# Editing a nanobody against an Arcanobacterium haemolyticum response regulator receiver protein

Target sequence: MDTTKKILVYSDNSDVRESVKRAVGRKVGHTSTPIEWVEGATPDGTILKIREAEEACEPFDLLILDAETPKLGGIGLGKMVRDEINEEIPYIVLIARPQDEWLARVARPEAILNYPTDLPQLTTSVESLIG

Starting nanobody, numbered sequentially: QVQLQESGGGLVQAGGSLRLSCAKSGRIHSNFIIGWFRQAPGKEREFVAAIEGRPDPTNYADSVKGRFTILRDKGMNTAYLQMNSLEPEDTAVYYCAAAWFDFNQLILEEFWGQGTQVTVSS

Backbone model:
């Protein structure tokens, strides 16, 4: 069993992706389990990476999805993955606007965090979900 | 192009009931979510309730659970908010919102109505 956890961070904004990776780091919380980071910047490219991982029988362990990403956004991407690709992959949705919480709740992510306000909480959420 | 039209607002005495309607016009899509929000004077707009297209699960704000019910009429593309046991604190402009997930074009779109006033007198 491969102990490395594979996490995808989805945002069109490279500052968001870097901030998420920096906040979570290279290991799952307080464990020694390493993280392999994969980045997605567009809906098409990100969906392709997720589908390729499924086909290779190496699904992502966690998705961290920025709701502010254009077109489908993190909420839409998470719902599409759950409904059409793999309902078992946990995901966290980052929202910046309070009015987006309603859509996030309907999509049923494992956690909804405010960006950037809740970045300190992100590591705890990751360890809770895949640690 | 989706357009939303609210109706059913008005003045009601505390303890009374009111039913709001949100009529959706435009294309019919299977991945449609309809929700209700409200905004009291001087406050932020807050979530009230939402209902998904298929399946039809519902979500409610804690402040309205047990008193409000969101319903959907599949044949008319209309959502309803049944508001019972109304309190003066429920006074607000109520907005209908909808979101459409198009997984073929990879788009999430949001639409908002104009709002309808609900006033609950003590």
């Amino acid at each position: 069993m491969d102990t490395t956890k594979k996490i995808l961070v989805y945002s069109d904004n490279s500052d968001v992706r870097e901030s998420v990776k920096r906040a979570v780091g290279r290991k799952v919380g307080h464990t020694s389990t390493p993280i392999e980071w994969v980045e997605g910047a567009t809906p098409d490219g990100t969906i392709l990476k997720i589908r390729e991982a499924e086909e290779a029988c190496e699904p992502f362990d966690l998705l961290i999805l920025d709701a502010e990403t254009p077109k489908l956004g993190g909420i839409g991407l998470g719902k599409m993955v759950r409904d059409e690709i793999n309902e078992e992959i946990p995901y966290i949705v980052l929202i910046a606007r309070p009015q987006d919480e309603w859509l996030a709740r309907v999509a049923r992510p494992e956690a909804i965090l405010n960006y950037p306000t809740d970045l300190p909480q992100l590591t705890t959420s990751v360890e809770s979900l895949i640690g | 192009q989706v357009q939303l039209q609210e109706s059913g607002g008005g003045l009601v005495q505390a303890g009374g009931s009111l039913r709001l309607s949100c009529a959706k016009s435009g294309r019919i899509h299977s991945n449609f979510i309809i929700g209700w929000f409200r905004q009291a004077p001087g406050k932020e707009r807050e979530f009230v309730a939402a209902i998904e297209g298929r399946p039809d699960p519902t979500n409610y704000a804690d402040s309205v659970k047990g008193r409000f019910t969101i319903l959907r009429d599949k044949g008319m593309n209309t959502a309803y908010l049944q508001m019972n046991s109304l309190e003066p604190e429920d006074t607000a402009v109520y907005y209908c919102a909808a979101a459409w997930f198009d997984f073929n074009q990879l788009i999430l779109e949001e639409f908002w109505g104009q709002g309808t006033q609900v006033t609950v007198s003590s």

The structures and binding outcomes described here all come from computational prediction, not from measurement.

## Round 1: E52D, I107R, L108E

Binder E52, in CDR2, touches target V106 and forms a salt bridge with R108. In CDR3, I107 grazes target K71 and L72, while L108 rests on target L72 and I75 and shares a backbone hydrogen bond with K71.

The variant scores about level with the starting design, which remains the parent sequence. D52 loses the salt bridge, R107 meets target K71, and E108 trades target I75 for a hydrogen bond to the G73 backbone. Several neighbouring contacts also go, but gains and losses may roughly cancel.

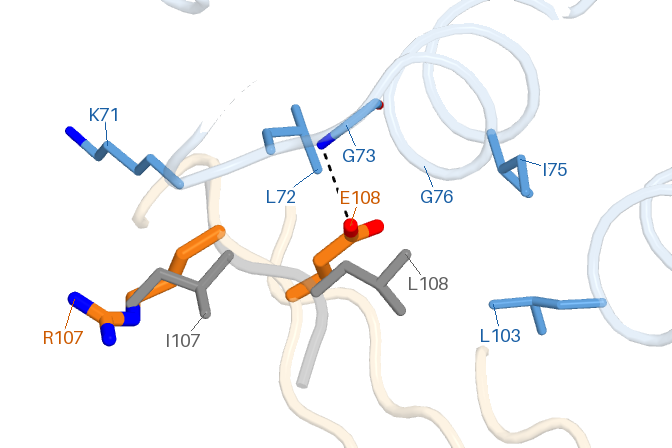
L108E and I107R near target K71, L72 and G73, with old side chains gray, new ones orange and target residues blue. Here and below, any dashes link polar atoms that lie close in one sampled model; the text counts only contacts that most of the models share.

## Round 2: I33Y, A97F, F103D

Binder I33 (CDR1) and A97 (CDR3) both touch target W102, with I33 also reaching V106. F103, in CDR3, lies against target L72, K79, M80 and E84.

Predicted binding is far weaker, and no reliable binding mode emerges. Larger rings might crowd W102, and aspartate cannot replace a broad hydrophobic surface, but these effects cannot be separated.

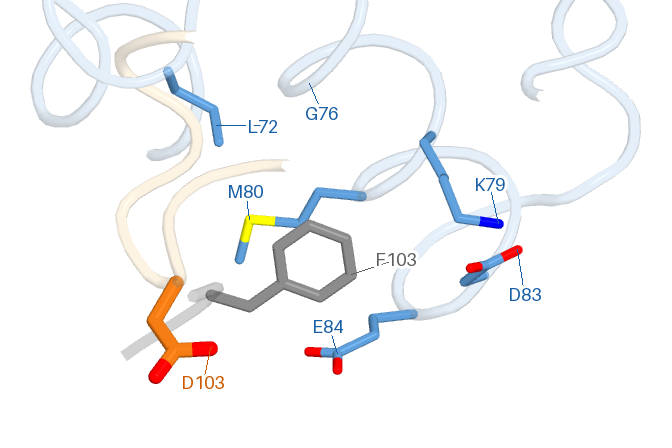
F103D, overlaid on the parent's pose, near target L72, K79, M80 and E84.

## Round 3: A50I, F101P, F103Y

Binder A50, in CDR2, touches target W102. In CDR3, F101 covers target I75, G76 and K79, while F103 sits nearby on K79 and M80.

This combination scores far below the parent sequence and cannot be placed with confidence. Proline removes an aromatic ring and restricts the backbone, making it a plausible cause, though no edit is isolated.

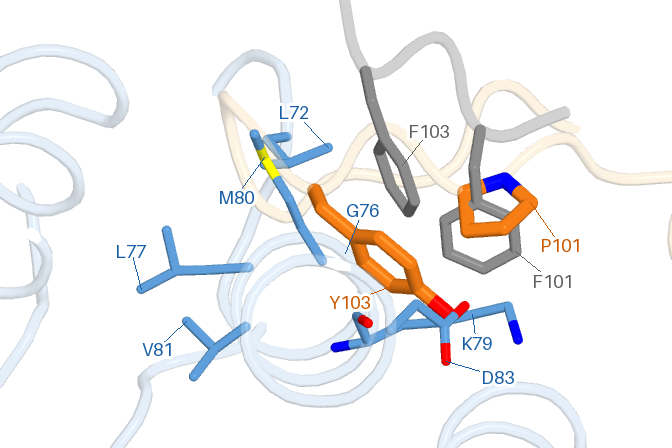
F103Y and F101P, overlaid on the parent's pose, near target G76, K79 and M80.

## Round 4: L106H

Binder L106, in CDR3, nestles among target P43, D44, I47, L72 and M80, and its backbone hydrogen-bonds to that of L72.

The result is a much poorer predicted binder, with no dependable pose. This largely hydrophobic pocket probably suits leucine better than a polar ring.

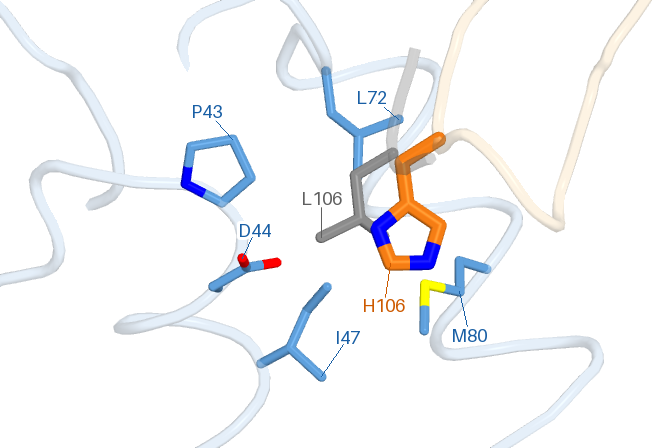
L106H among target P43, D44, I47, L72 and M80.

## Round 5: G53F, P57Y, I107L

In CDR2, G53 has no lasting target contact and P57 only brushes target R108. Binder I107 grazes target K71 and L72.

The variant outperforms the parent sequence in silico, and all three edits carry forward. Y57 now rests on target R108 and L107 on target K71, while F53 finds no steady partner. Aromatic rings pair well with arginine, and leucine suits lysine's hydrocarbon stem. Together these contacts may outweigh a lost salt bridge between binder E110 and target R97.

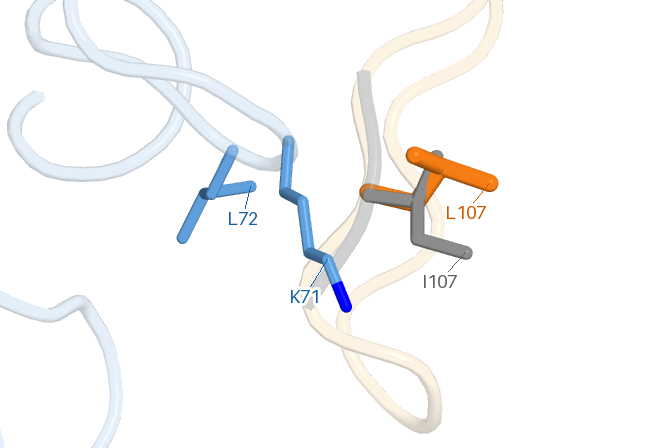
I107L beside target K71 and L72.

## Round 6: F103S, L107H, L108M

All three edits fall in CDR3, where F103 covers the patch around target M80, L107 touches target K71, and L108 meets target K71, L72 and I75.

The design is predicted to bind far more weakly, and its pose shifts. S103 only skims target K71, H107 has no stable contact, and M108 moves to target W102 and L103. Binder L106 loses much of its pocket, suggesting that the loop's anchors depend on one another.

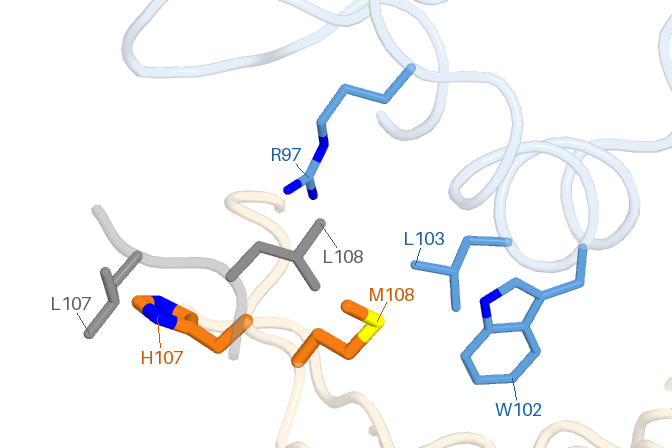
L108M and L107H with target R97, W102 and L103, the old binder overlaid on the new pose.

## Round 7: N31W, F103D, L108D

Binder N31, in CDR1, lightly touches target K79. F103 and L108 both contribute hydrophobic contact around target L72.

The variant underperforms badly in silico, yielding no trustworthy pose. Burying two new carboxylates is probably costly, although the bulky tryptophan could also contribute.

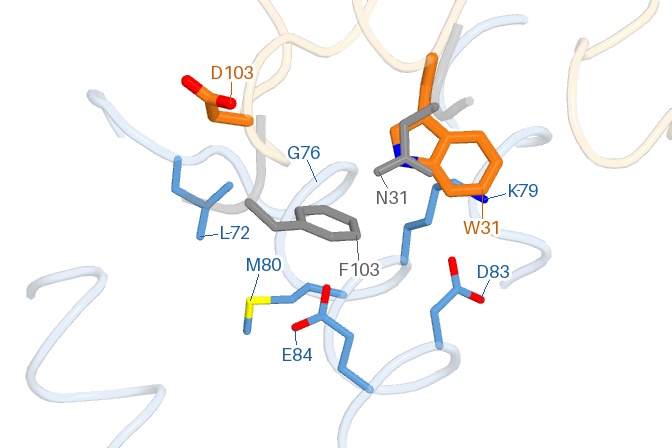
F103D and N31W near target K79, M80, D83 and E84.

## Round 8: L106T

Threonine replaces the binder leucine in the pocket lined by target P43, I47, L72 and M80.

This edit scores far below the parent sequence, leaving the binding mode uncertain. Threonine is shorter and more polar, so this result, like the histidine one, suggests that the pocket needs hydrophobic filling.

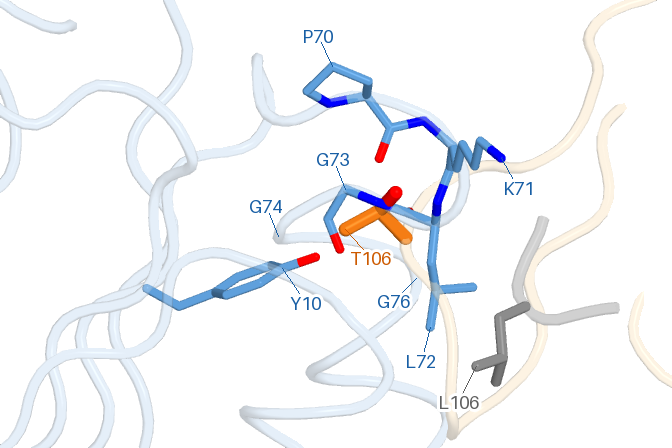
L106T, overlaid on the parent's pose, near target P70, K71, L72 and G73.

## Round 9: I33T

Binder I33 spans target W102 and V106 from CDR1.

Threonine makes a poorer predicted binder. It keeps V106 but loses W102, and binder A50 and F103 lose contact with target W102 and L72, respectively. A hydroxyl probably fits badly in this nonpolar cluster.

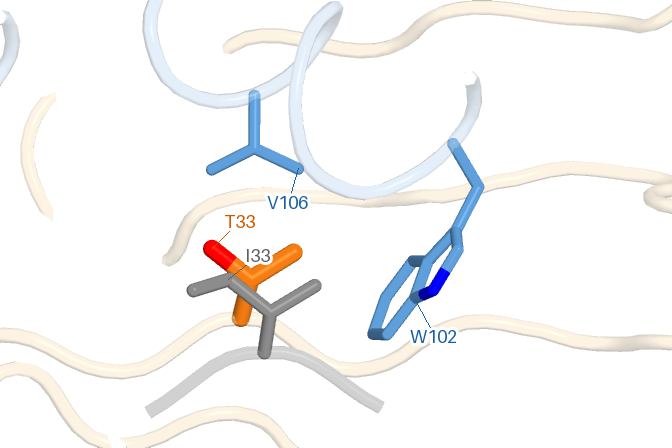
I33T beside target W102 and V106.

## Round 10: P55L, F101H, L107N

Binder P55, in CDR2, grazes target R108. F101 lies over target I75, G76 and K79, and L107 against target K71.

Far weaker binding is predicted, with no convincing placement. Making two hydrophobic contacts more polar is a likely cause, though P55L may share the blame.

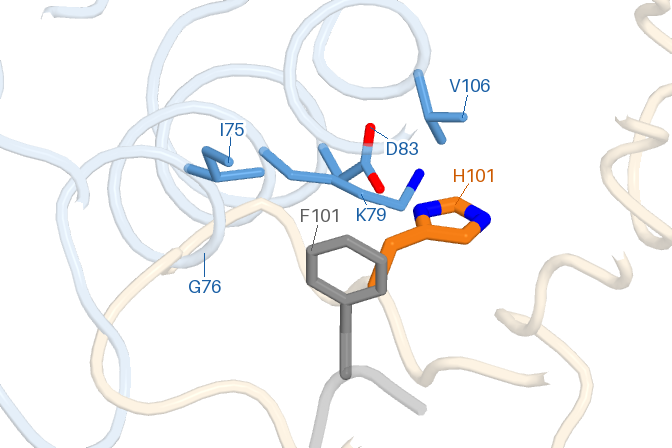
F101H, overlaid on the parent's pose, near target I75, G76 and K79.

## Round 11: F103P

Proline replaces the binder ring that contacts target L72, K79, M80 and E84.

The variant scores far below the parent sequence and lacks a reliable pose. Proline probably cannot reach across this patch, and it may also distort CDR3.

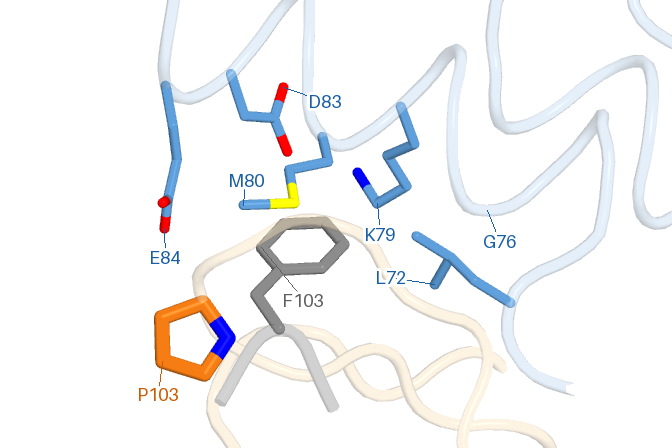
F103P, overlaid on the parent's pose, near target L72, K79, M80 and E84.

## Round 12: A97S

At the base of CDR3, the methyl group of A97 touches target W102.

Serine underperforms alanine in silico. S97 scarcely reaches W102, and binder L108 loses target I75. Even a small polar group seems unwelcome beside this tryptophan.

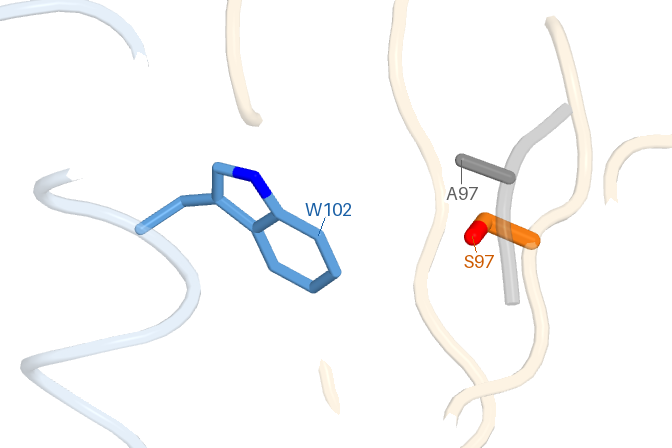
A97S beside target W102.

## Round 13: I33V, P55S

Binder I33 contacts target W102 and V106, while P55 sits at the edge of target R108.

The pair is predicted to bind more tightly and joins the parent sequence. V33 keeps both contacts and adds target L103, whereas S55 still only brushes R108. Binder N31 and E52 gain contacts with target K79, although E52 also nears the like-charged D83. Valine has threonine's shape without its hydroxyl, which may let it settle into the nonpolar cluster, but neither edit is tested alone.

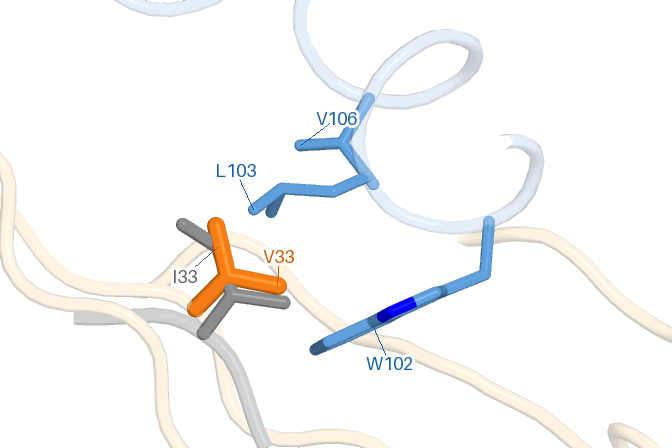
I33V beside target W102, L103 and V106.

## Round 14: F103Y

In the current parent sequence, F103 touches target L72, K79, M80, D83 and E84.

Tyrosine gives a better predicted binder and is kept. Y103 hydrogen-bonds to target K79 and D83 and still lies against M80, D83 and E84. It gives up L72, and the binder's N31 hydrogen bond to K79 and R54 salt bridge to E84 disappear. A ring with a polar tip appears to suit this partly charged patch. Round 3's result therefore more likely reflects A50I or F101P, though the parent differs.

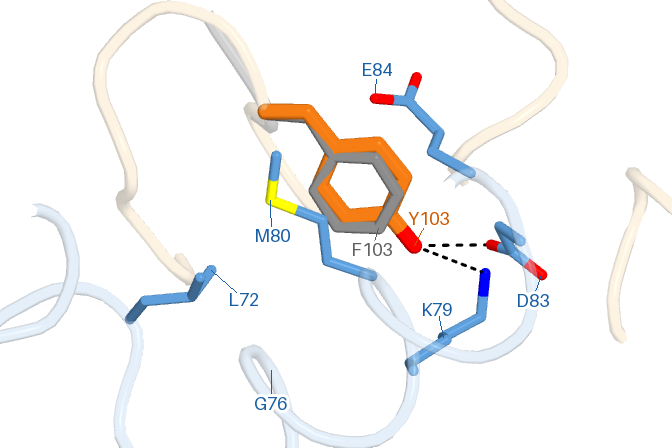
F103Y near target K79, M80, D83 and E84.

## Round 15: N31S, L108A

Binder N31 grazes target K79 and D83. L108 rests on target L72 and shares a backbone hydrogen bond with K71.

The variant scores far below the parent sequence and is set aside. S31 hydrogen-bonds to target K79, while A108 keeps its backbone bond but loses L72. Binder E52 loses its packing against target K79 and its salt bridge to R108, and F101 loses target I75. Removing leucine's bulk may loosen the interface, though N31S could also matter.

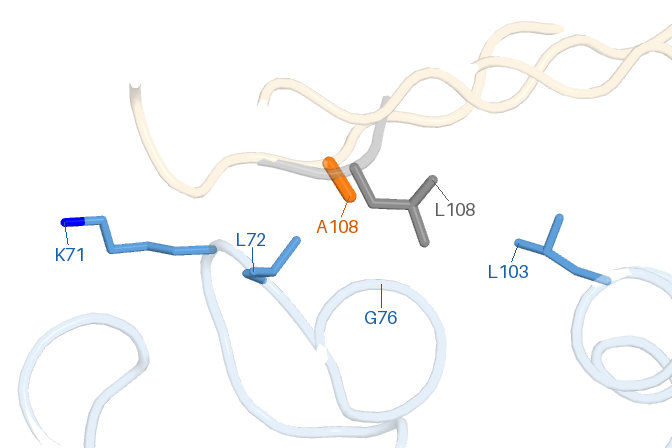
L108A near target K71, L72, G76 and L103.

## The best design and what the target wants

The best design carries I33V, G53F, P55S, P57Y, F103Y and I107L, and is predicted to bind far more tightly than the start.

Final sequence: QVQLQESGGGLVQAGGSLRLSCAKSGRIHSNFVIGWFRQAPGKEREFVAAIEFRSDYTNYADSVKGRFTILRDKGMNTAYLQMNSLEPEDTAVYYCAAAWFDYNQLLLEEFWGQGTQVTVSS

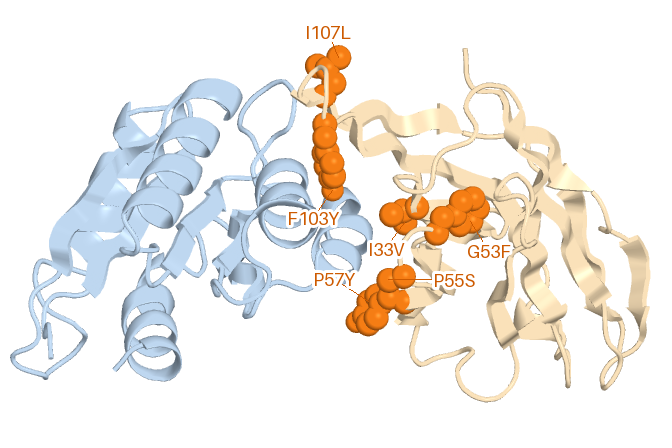
The final complex, target pale blue and binder pale orange, with side chains that differ from the start as orange spheres.

The predictions favor a nonpolar cradle for target W102, built from small residues at binder positions 33, 50 and 97 and the framework rings F37 and F47. In CDR3, they favor leucine at 106 for the pocket around target I47 and L72, and an aromatic ring at 103, preferably tyrosine, which hydrogen-bonds to target K79 and D83.

Evidence from combined edits is less direct, but supports keeping binder F101 over target I75 and G76, Y57 against target R108, and L107 and L108 along target K71 and L72. Position 108 has some latitude, since a variant with glutamate there scores about level with its parent.

The predictions argue against hydroxyl groups at binder positions 33 and 97, polar replacements at 106, and loss of the aromatic ring at 103.